# Tuning a nanobody against a DUF2249 protein

A glutamine on one of the target's helices sat against the starting nanobody's CDR3 loop, offering hydrogen bonds and a surface to rest on. Nearby, a target strand paired with the backbone of CDR2. The target was a DUF2249 domain-containing protein from Burkholderiales, and the sequence used may be one domain of it.

Target sequence: METEISLNACGLQPPEPMELVLEAISQLQPNQRLRMLIDREPRPLYRILDNNGFLHTTQERPDYLYEILIWHKT

Starting nanobody: EVQLVESGGGLVQPGRSLTLSCAASGFTISNAYMGWYRQAPGKQRELVALISEHIIRYADSVKGRFTISRDNAKNSIYLQMNSLRPEDTALYYCAKSDKKRINMGVDDVDYWGQGTQVTVSS

A model of the two together, with the target as the first chain:
């Protein structure tokens, strides 16, 4: 049902990870979710997601990367 | 001149593997939006996998079985196809889009290869 799109933002310096995720979610359709992999927790992103109608979950992987799932609230 | 040349297709038994290759010329693939599409007889061409510098997307029917990859030094993309099924039988095309869309539909593709046939049969 939901299509998953993977974004690898590891190894990048600010503001590039933020630019990539914002570009990706601007194209995200209601039946899709974005799986973002990144090497630091992008805490400023969470308020932006909330303000723009997105939900997310964040998990720290055993290899210390962060996996953030992002999808439309409604 | 943009050219996309596919190779690696063939006849295989169900459950076996194949690796498709697409050699690109006329542009550098490192930040391009490229993908694999397939067309089975009597069906519409459909996306199999998409890759860009930072984005990977798979069709649901192949997720977990197929892996798209890129080798910037060889200016090539690949499709590793594992656990092949008869329904994977199709003409497989390499594709490039200048439009940088994560929802790269057939109409968004600007350049097509000639295709390589994959046939999965007992």
């Amino acid at each position: 049902m939901e299509t998953e799109i993977s974004l690898n933002a590891c190894g990048l310096q600010p503001p590039e990870p933020m630019e990539l995720v914002l570009e990706a979610i601007s194209q995200l359709q209601p039946n899709q979710r974005l799986r973002m992999l990144i090497d630091r927790e992008p805490r400023p992103l969470y308020r932006i997601l909330d303000n723009n109608g997105f939900l997310h979950t964040t998990q720290e992987r055993p290899d210390y990367l962060y996996e953030i799932l992002i999808w439309h609230k409604t | 001149e943009v050219q996309l040349v596919e190779s690696g297709g063939g006849l295989v038994q169900p459950g076996r593997s194949l690796t498709l290759s697409c050699a690109a010329s006329g542009f550098t693939i490192s930040n391009a939006y490229m993908g694999w599409y397939r067309q089975a007889p009597g069906k519409q061409r459909e996306l199999v996998a998409l890759i860009s510098e930072h984005i990977i997307r798979y069709a649901d029917s192949v997720k977990g079985r197929f892996t798209i990859s890129r080798d910037n030094a060889k200016n090539s993309i690949y499709l590793q196809m594992n656990s092949l099924r008869p329904e994977d039988t199709a003409l497989y095309y390499c594709a490039k889009s200048d439009k940088k869309r994560i929802n790269m539909g057939v109409d968004d593709v600007d350049y097509w290869g000639q295709g390589t046939q994959v046939t999965v049969s007992s």

Residues are numbered sequentially along each chain, not by an antibody scheme. In CDR2, H54 and I56 made backbone hydrogen bonds with target N8 and S6, while H54, I55 and R57 together covered target T3, I5, L7, L12 and L20. Framework K63 formed a salt bridge with target E4. In CDR3, I102 and N103 met the target's glutamine, Q27.

Each round made replacements in the best nanobody so far, called the reference. All structures and outcomes came from computation, and none was measured in an experiment.

## Round 1: K to R at position 100

K100, in CDR3, only grazed target Q27. Its replacement by arginine was computed to be favorable, and this design became the reference. R100 formed a salt bridge with target E23 and a hydrogen bond from its backbone to Q27. Arginine's longer reach and broad charged tip probably suited a glutamate that lysine had not engaged.

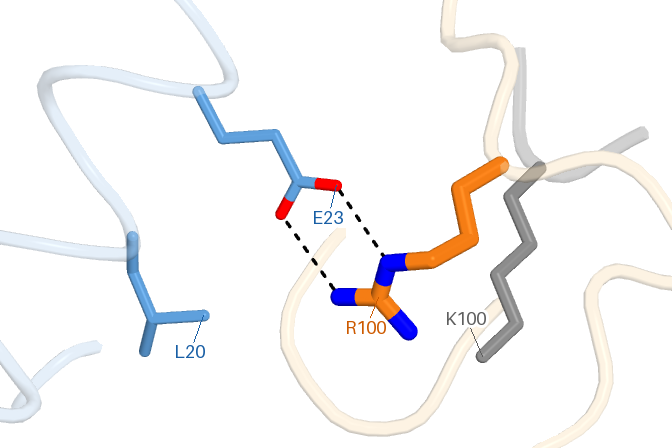
K to R at position 100, with the old side chain in gray, the new one in orange and target L20 and E23 in blue. In every panel, a dashed line is a polar contact in that particular model; the text goes by what most predictions agree on, which may be fewer bonds.

## Round 2: R to Q at position 57 and I to S at position 102

R57 lay against target T3 and I5, while I102 rested on target Q27 and bonded to it through its own backbone. The pair of replacements was computed to be strongly unfavorable and was dropped. No reliable binding arrangement emerged. Serine may have removed useful hydrophobic bulk, but the effects of the replacements could not be separated.

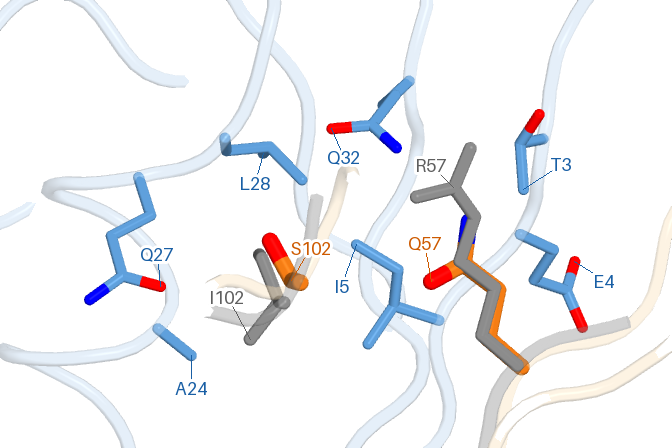
R to Q at position 57 and I to S at position 102, with target residues including T3, I5 and Q27.

## Round 3: R to N at position 101

R101 in CDR3 made only glancing contact with target Q27. Asparagine here was computed to be favorable and joined R100 in the reference. N101 touched Q27 just as lightly, so the contacts did not explain the gain.

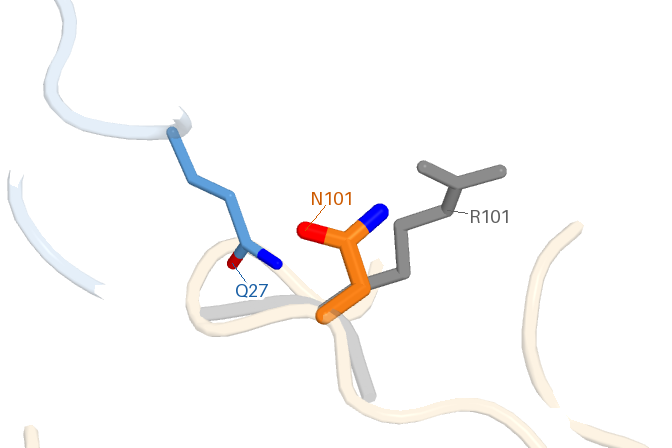
R to N at position 101, beside target Q27.

## Round 4: R to V at position 57

Valine replaced the CDR2 arginine that covered target T3 and I5. The result was computed to be neutral, and R57 stayed. V57 kept the contact with I5 but not with T3, suggesting that neither the positive charge nor the reach to T3 was essential.

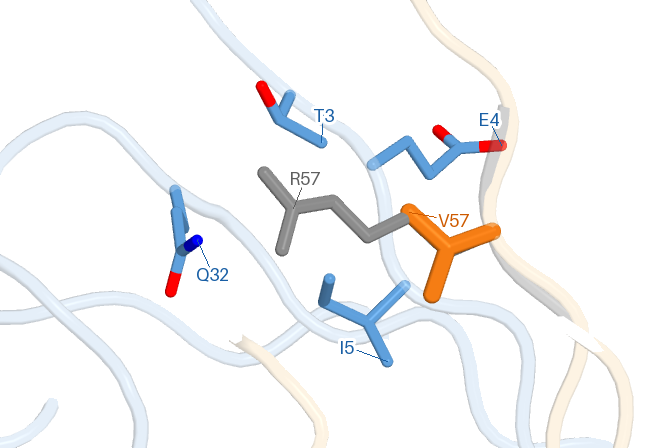
R to V at position 57, with target T3, E4, I5 and Q32.

## Round 5: D to G at position 107

D107 in CDR3 had no lasting contact with the target. Glycine was computed to make little difference and was not kept. G107 also stayed off the target, and a new contact between framework D60 and target M1 brought no evident benefit.

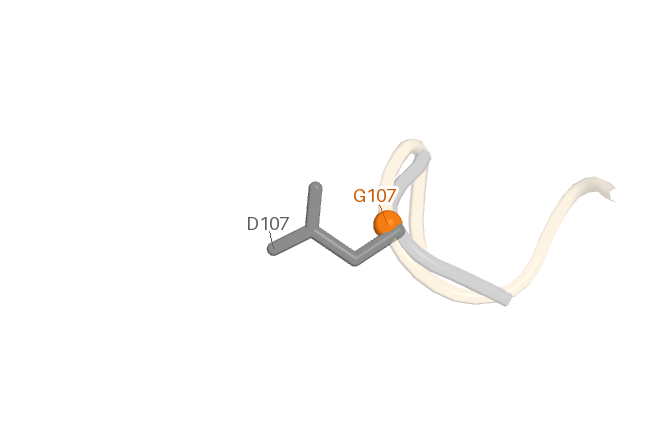
D to G at position 107, with no target residue near enough to draw.

## Round 6: R to N at position 57 and R to Y at position 100

R57 rested on target T3 and I5, and R100 held the salt bridge to target E23 and a backbone hydrogen bond to Q27. Together, the replacements were computed to be strongly unfavorable, so the reference stood.

N57 touched only I5. Y100 lay across target E23, A24 and Q27, kept the bond to Q27 and added one to the A24 backbone, while binder I102 gained contact with target A24 and L28. The lost salt bridge may have outweighed this extra packing, although N57 could also have been responsible.

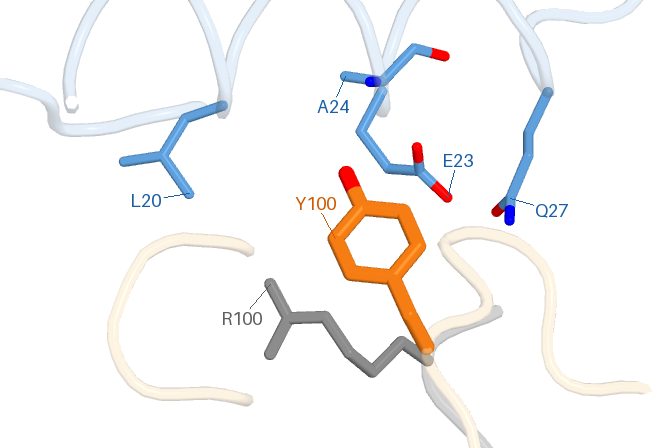
R to Y at position 100, with target L20, E23, A24 and Q27.

## Round 7: N to Q at position 103

N103 in CDR3 hydrogen-bonded to the backbone of target Q27 and to target Q32. Lengthening it to glutamine was computed to be neutral, and N103 remained. Q103 made the same bonds, and binder I102 picked up contact with target A24. The site apparently tolerated a longer side chain carrying the same amide group.

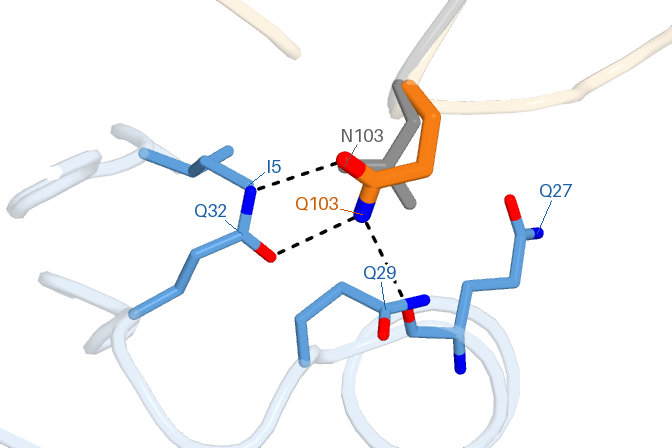
N to Q at position 103, with target I5, Q27, Q29 and Q32.

## Round 8: R to V at position 57 and D to G at position 107

This round combined earlier replacements of R57, which lay on target T3 and I5, and D107, which had no stable partner on the target. The combination was computed to be neutral and was set aside. V57 again touched I5, G107 stayed clear, and binder N103 gained contact with target Q29. Changes that were tolerated separately showed no added benefit together.

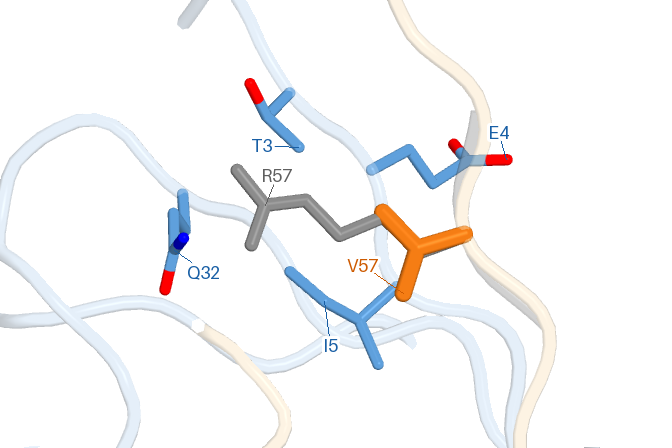
R to V at position 57, near target T3, E4, I5 and Q32.

## Round 9: N to Y at position 103

Tyrosine took the place of the asparagine bonded to the target's Q27 backbone and Q32. This was computed to be highly unfavorable and was discarded. The complex could no longer be modelled with confidence. A large, rigid ring plausibly could not fit where the small amide had made its bonds.

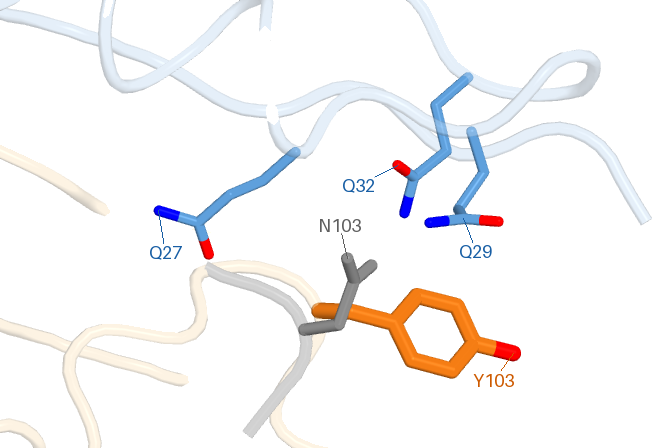
N to Y at position 103, with target Q27, Q29 and Q32.

## Round 10: N to T at position 103

The same asparagine, linking target Q27 and Q32, was changed to threonine. The outcome was computed to be strongly unfavorable, leaving the reference unchanged. T103 merely brushed target Q27, Q29 and Q32 and lost the hydrogen bonds, although binder I102 gained contact with target A24. Being small and polar seemed insufficient, probably because threonine's hydroxyl lacks the reach and geometry of an amide.

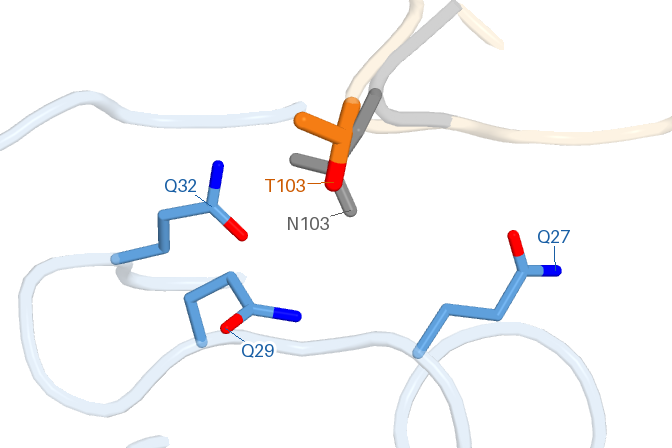
N to T at position 103, with target Q27, Q29 and Q32.

## Round 11: R to L at position 57

Leucine replaced R57 over target T3 and I5. It was computed to be strongly unfavorable and was not adopted. L57 still covered T3 and I5, and framework D60 gained contact with target M1, so the contacts left the loss unexplained. Valine, tolerated earlier, favors strand conformations more than leucine does, which may have mattered beside the paired backbones.

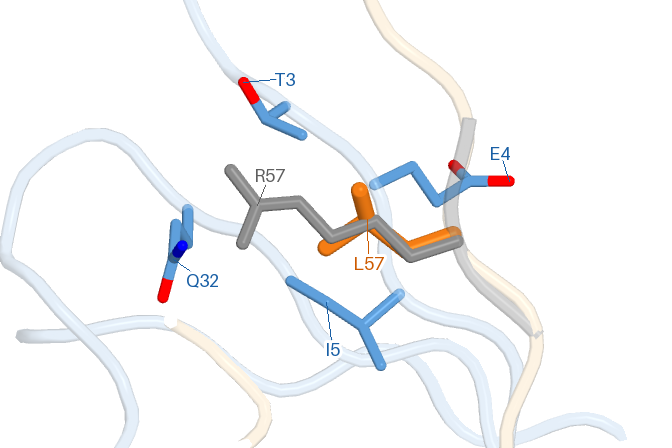
R to L at position 57, with target T3, E4, I5 and Q32.

## Round 12: Y to W at position 33 and D to N at position 110

Neither Y33 in CDR1 nor D110 in CDR3 touched the target consistently. Replacing them together was computed to be favorable, and both changes entered the reference.

W33 and N110 made no steady contact either, but binder I102 now reached target L28, and N103 rested against target Q29. A larger ring or the removal of a negative charge may have shifted how CDR3 sat. Neither replacement was tested alone, so the credit belonged to the pair.

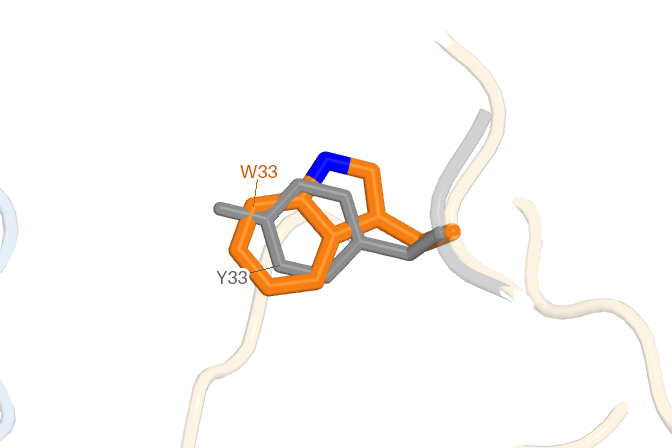
Y to W at position 33, with no target residue close enough to show.

## Round 13: I to L at position 102

I102 nestled against target I5, Q27 and L28, with its backbone bonded to Q27. Its isomer leucine was computed to be unfavorable, and isoleucine stayed. L102 kept the bond and the contacts with I5 and Q27, but traded target L28 for A24. Since the side chains match in size, the position of the branch probably determined the fit.

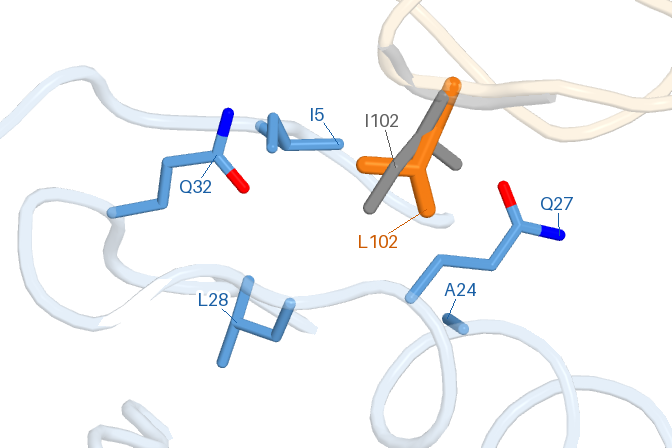
I to L at position 102, with target I5, A24, Q27, L28 and Q32.

## Round 14: N to S at position 101

N101 only skimmed target Q27. Serine in its place was computed to be neutral and was not carried forward. S101 skimmed Q27 too, and binder N103 lost its contact with target Q29 at no clear cost. Either small polar residue seemed acceptable here.

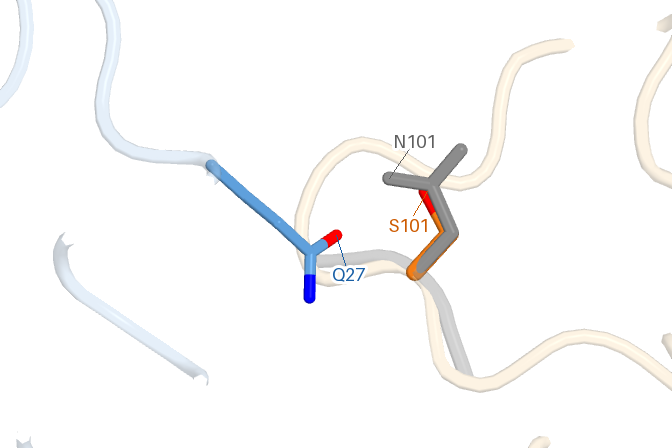
N to S at position 101, beside target Q27.

## Round 15: I to V at positions 55 and 56

In CDR2, I55 lay on target I5 and L7, and I56 paired its backbone with that of target S6. Shortening both was computed to have little effect, and the isoleucines were retained. V55 only lightly touched I5, S6 and L7, while V56 kept the backbone bond. Valine also suits strands, which may have preserved the pairing despite looser packing.

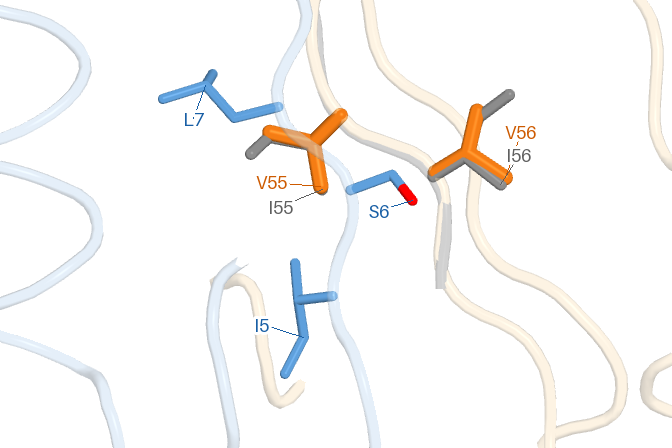
I to V at positions 55 and 56, with target I5, S6 and L7.

## Round 16: R to L at position 57 and I to T at position 102

R57 covered target T3 and I5, while I102 contacted target I5, Q27 and L28 and bonded to Q27. This design was computed to be highly unfavorable and was rejected. It gave no dependable model of the complex. L57 alone had been costly in an earlier reference, so the contribution of the smaller, more polar T102 remained unknown.

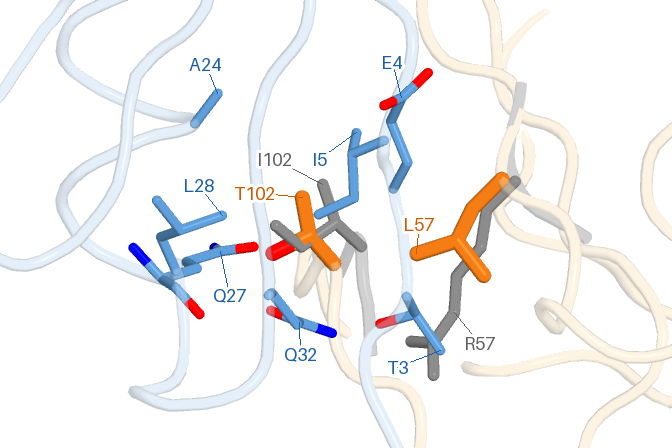
R to L at position 57 and I to T at position 102, with target residues including T3, I5, Q27 and L28.

## Round 17: R to K at position 100

R100, with its salt bridge to target E23 and backbone bond to Q27, was returned to lysine. The reversal was computed to be unfavorable, so arginine remained. K100 kept the backbone bond but lost the salt bridge, and binder I102 lost contact with target I5. As in round 1, positive charge alone appeared insufficient without arginine's shape.

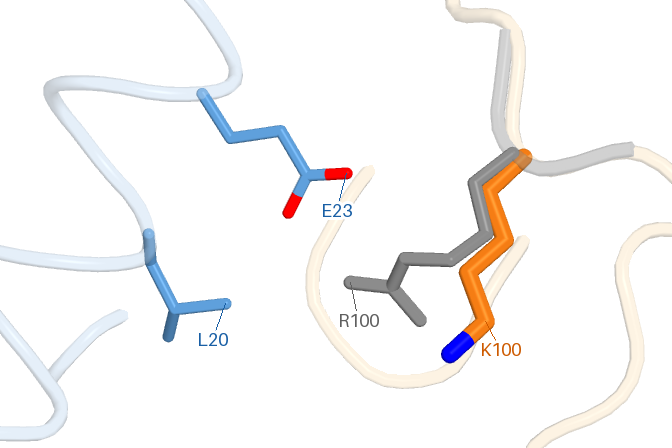
R to K at position 100, with target L20 and E23.

## Round 18: N to D at position 103 and D to G at position 107

N103 bonded to the target's Q27 backbone and Q32 and leaned on Q29, whereas D107 had no persistent target contact. The replacements were computed to be strongly unfavorable and were not kept.

D103 retained only the bond to Q32, G107 stayed off the target, and binder I102 lost target L28. Aspartate cannot donate a side-chain hydrogen bond to a backbone carbonyl as asparagine can. That made D103 the likelier cause, since G107 had been neutral before, albeit in an earlier reference.

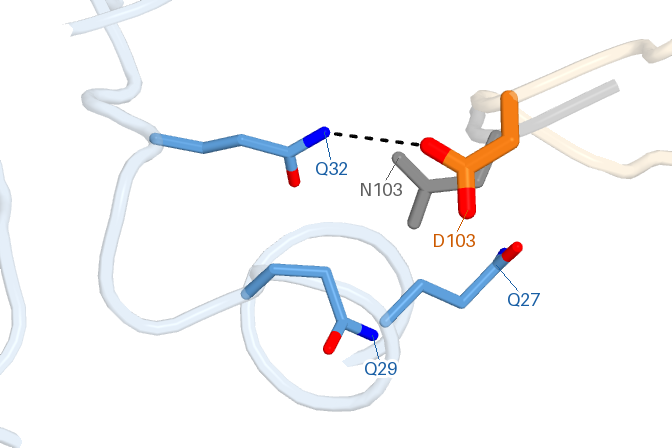
N to D at position 103, with target Q27, Q29 and Q32.

## The final design

The best design was that of round 12, computed to be far more favorable than the start. It carried K to R at position 100, R to N at position 101, Y to W at position 33 and D to N at position 110.

Final nanobody: EVQLVESGGGLVQPGRSLTLSCAASGFTISNAWMGWYRQAPGKQRELVALISEHIIRYADSVKGRFTISRDNAKNSIYLQMNSLRPEDTALYYCAKSDKRNINMGVDDVNYWGQGTQVTVSS

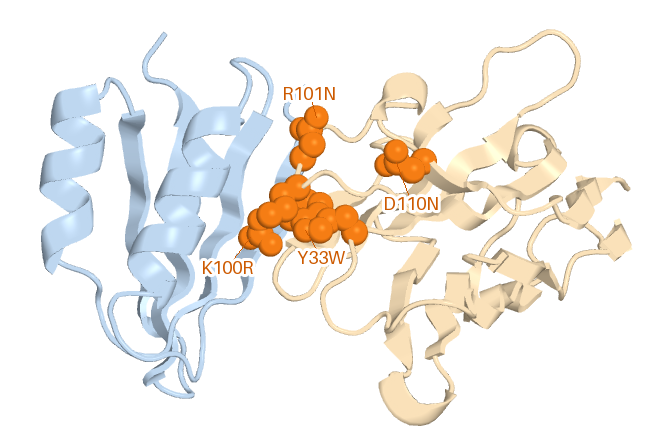
The final complex, with the target in pale blue, the nanobody in pale orange and side chains that differ from the start as orange spheres.

## What this target wants from a binder

The predictions favored a binder that paired CDR2 with the target strand at S6 and N8 and set CDR3 around target Q27. On the strand side, H54 and the K63 salt bridge to target E4 were present in the final design but were never varied. Isoleucine or valine served at positions 55 and 56, and arginine or valine at position 57.

In CDR3, the predictions favored arginine at position 100 to reach target E23, isoleucine at 102 to fit against target I5, Q27 and L28, and a neutral amide at 103 to link the target's Q27 backbone with Q32. They also favored a small polar residue at 101, and W33 with N110 as a pair, although these made little or no direct contact.

They disfavored lysine at 100, leucine at 57 or 102, and tyrosine, threonine and probably aspartate at 103. Additional contacts alone did not reliably improve a design, and predicted binding seemed to depend more on each side chain's shape and hydrogen-bonding ability.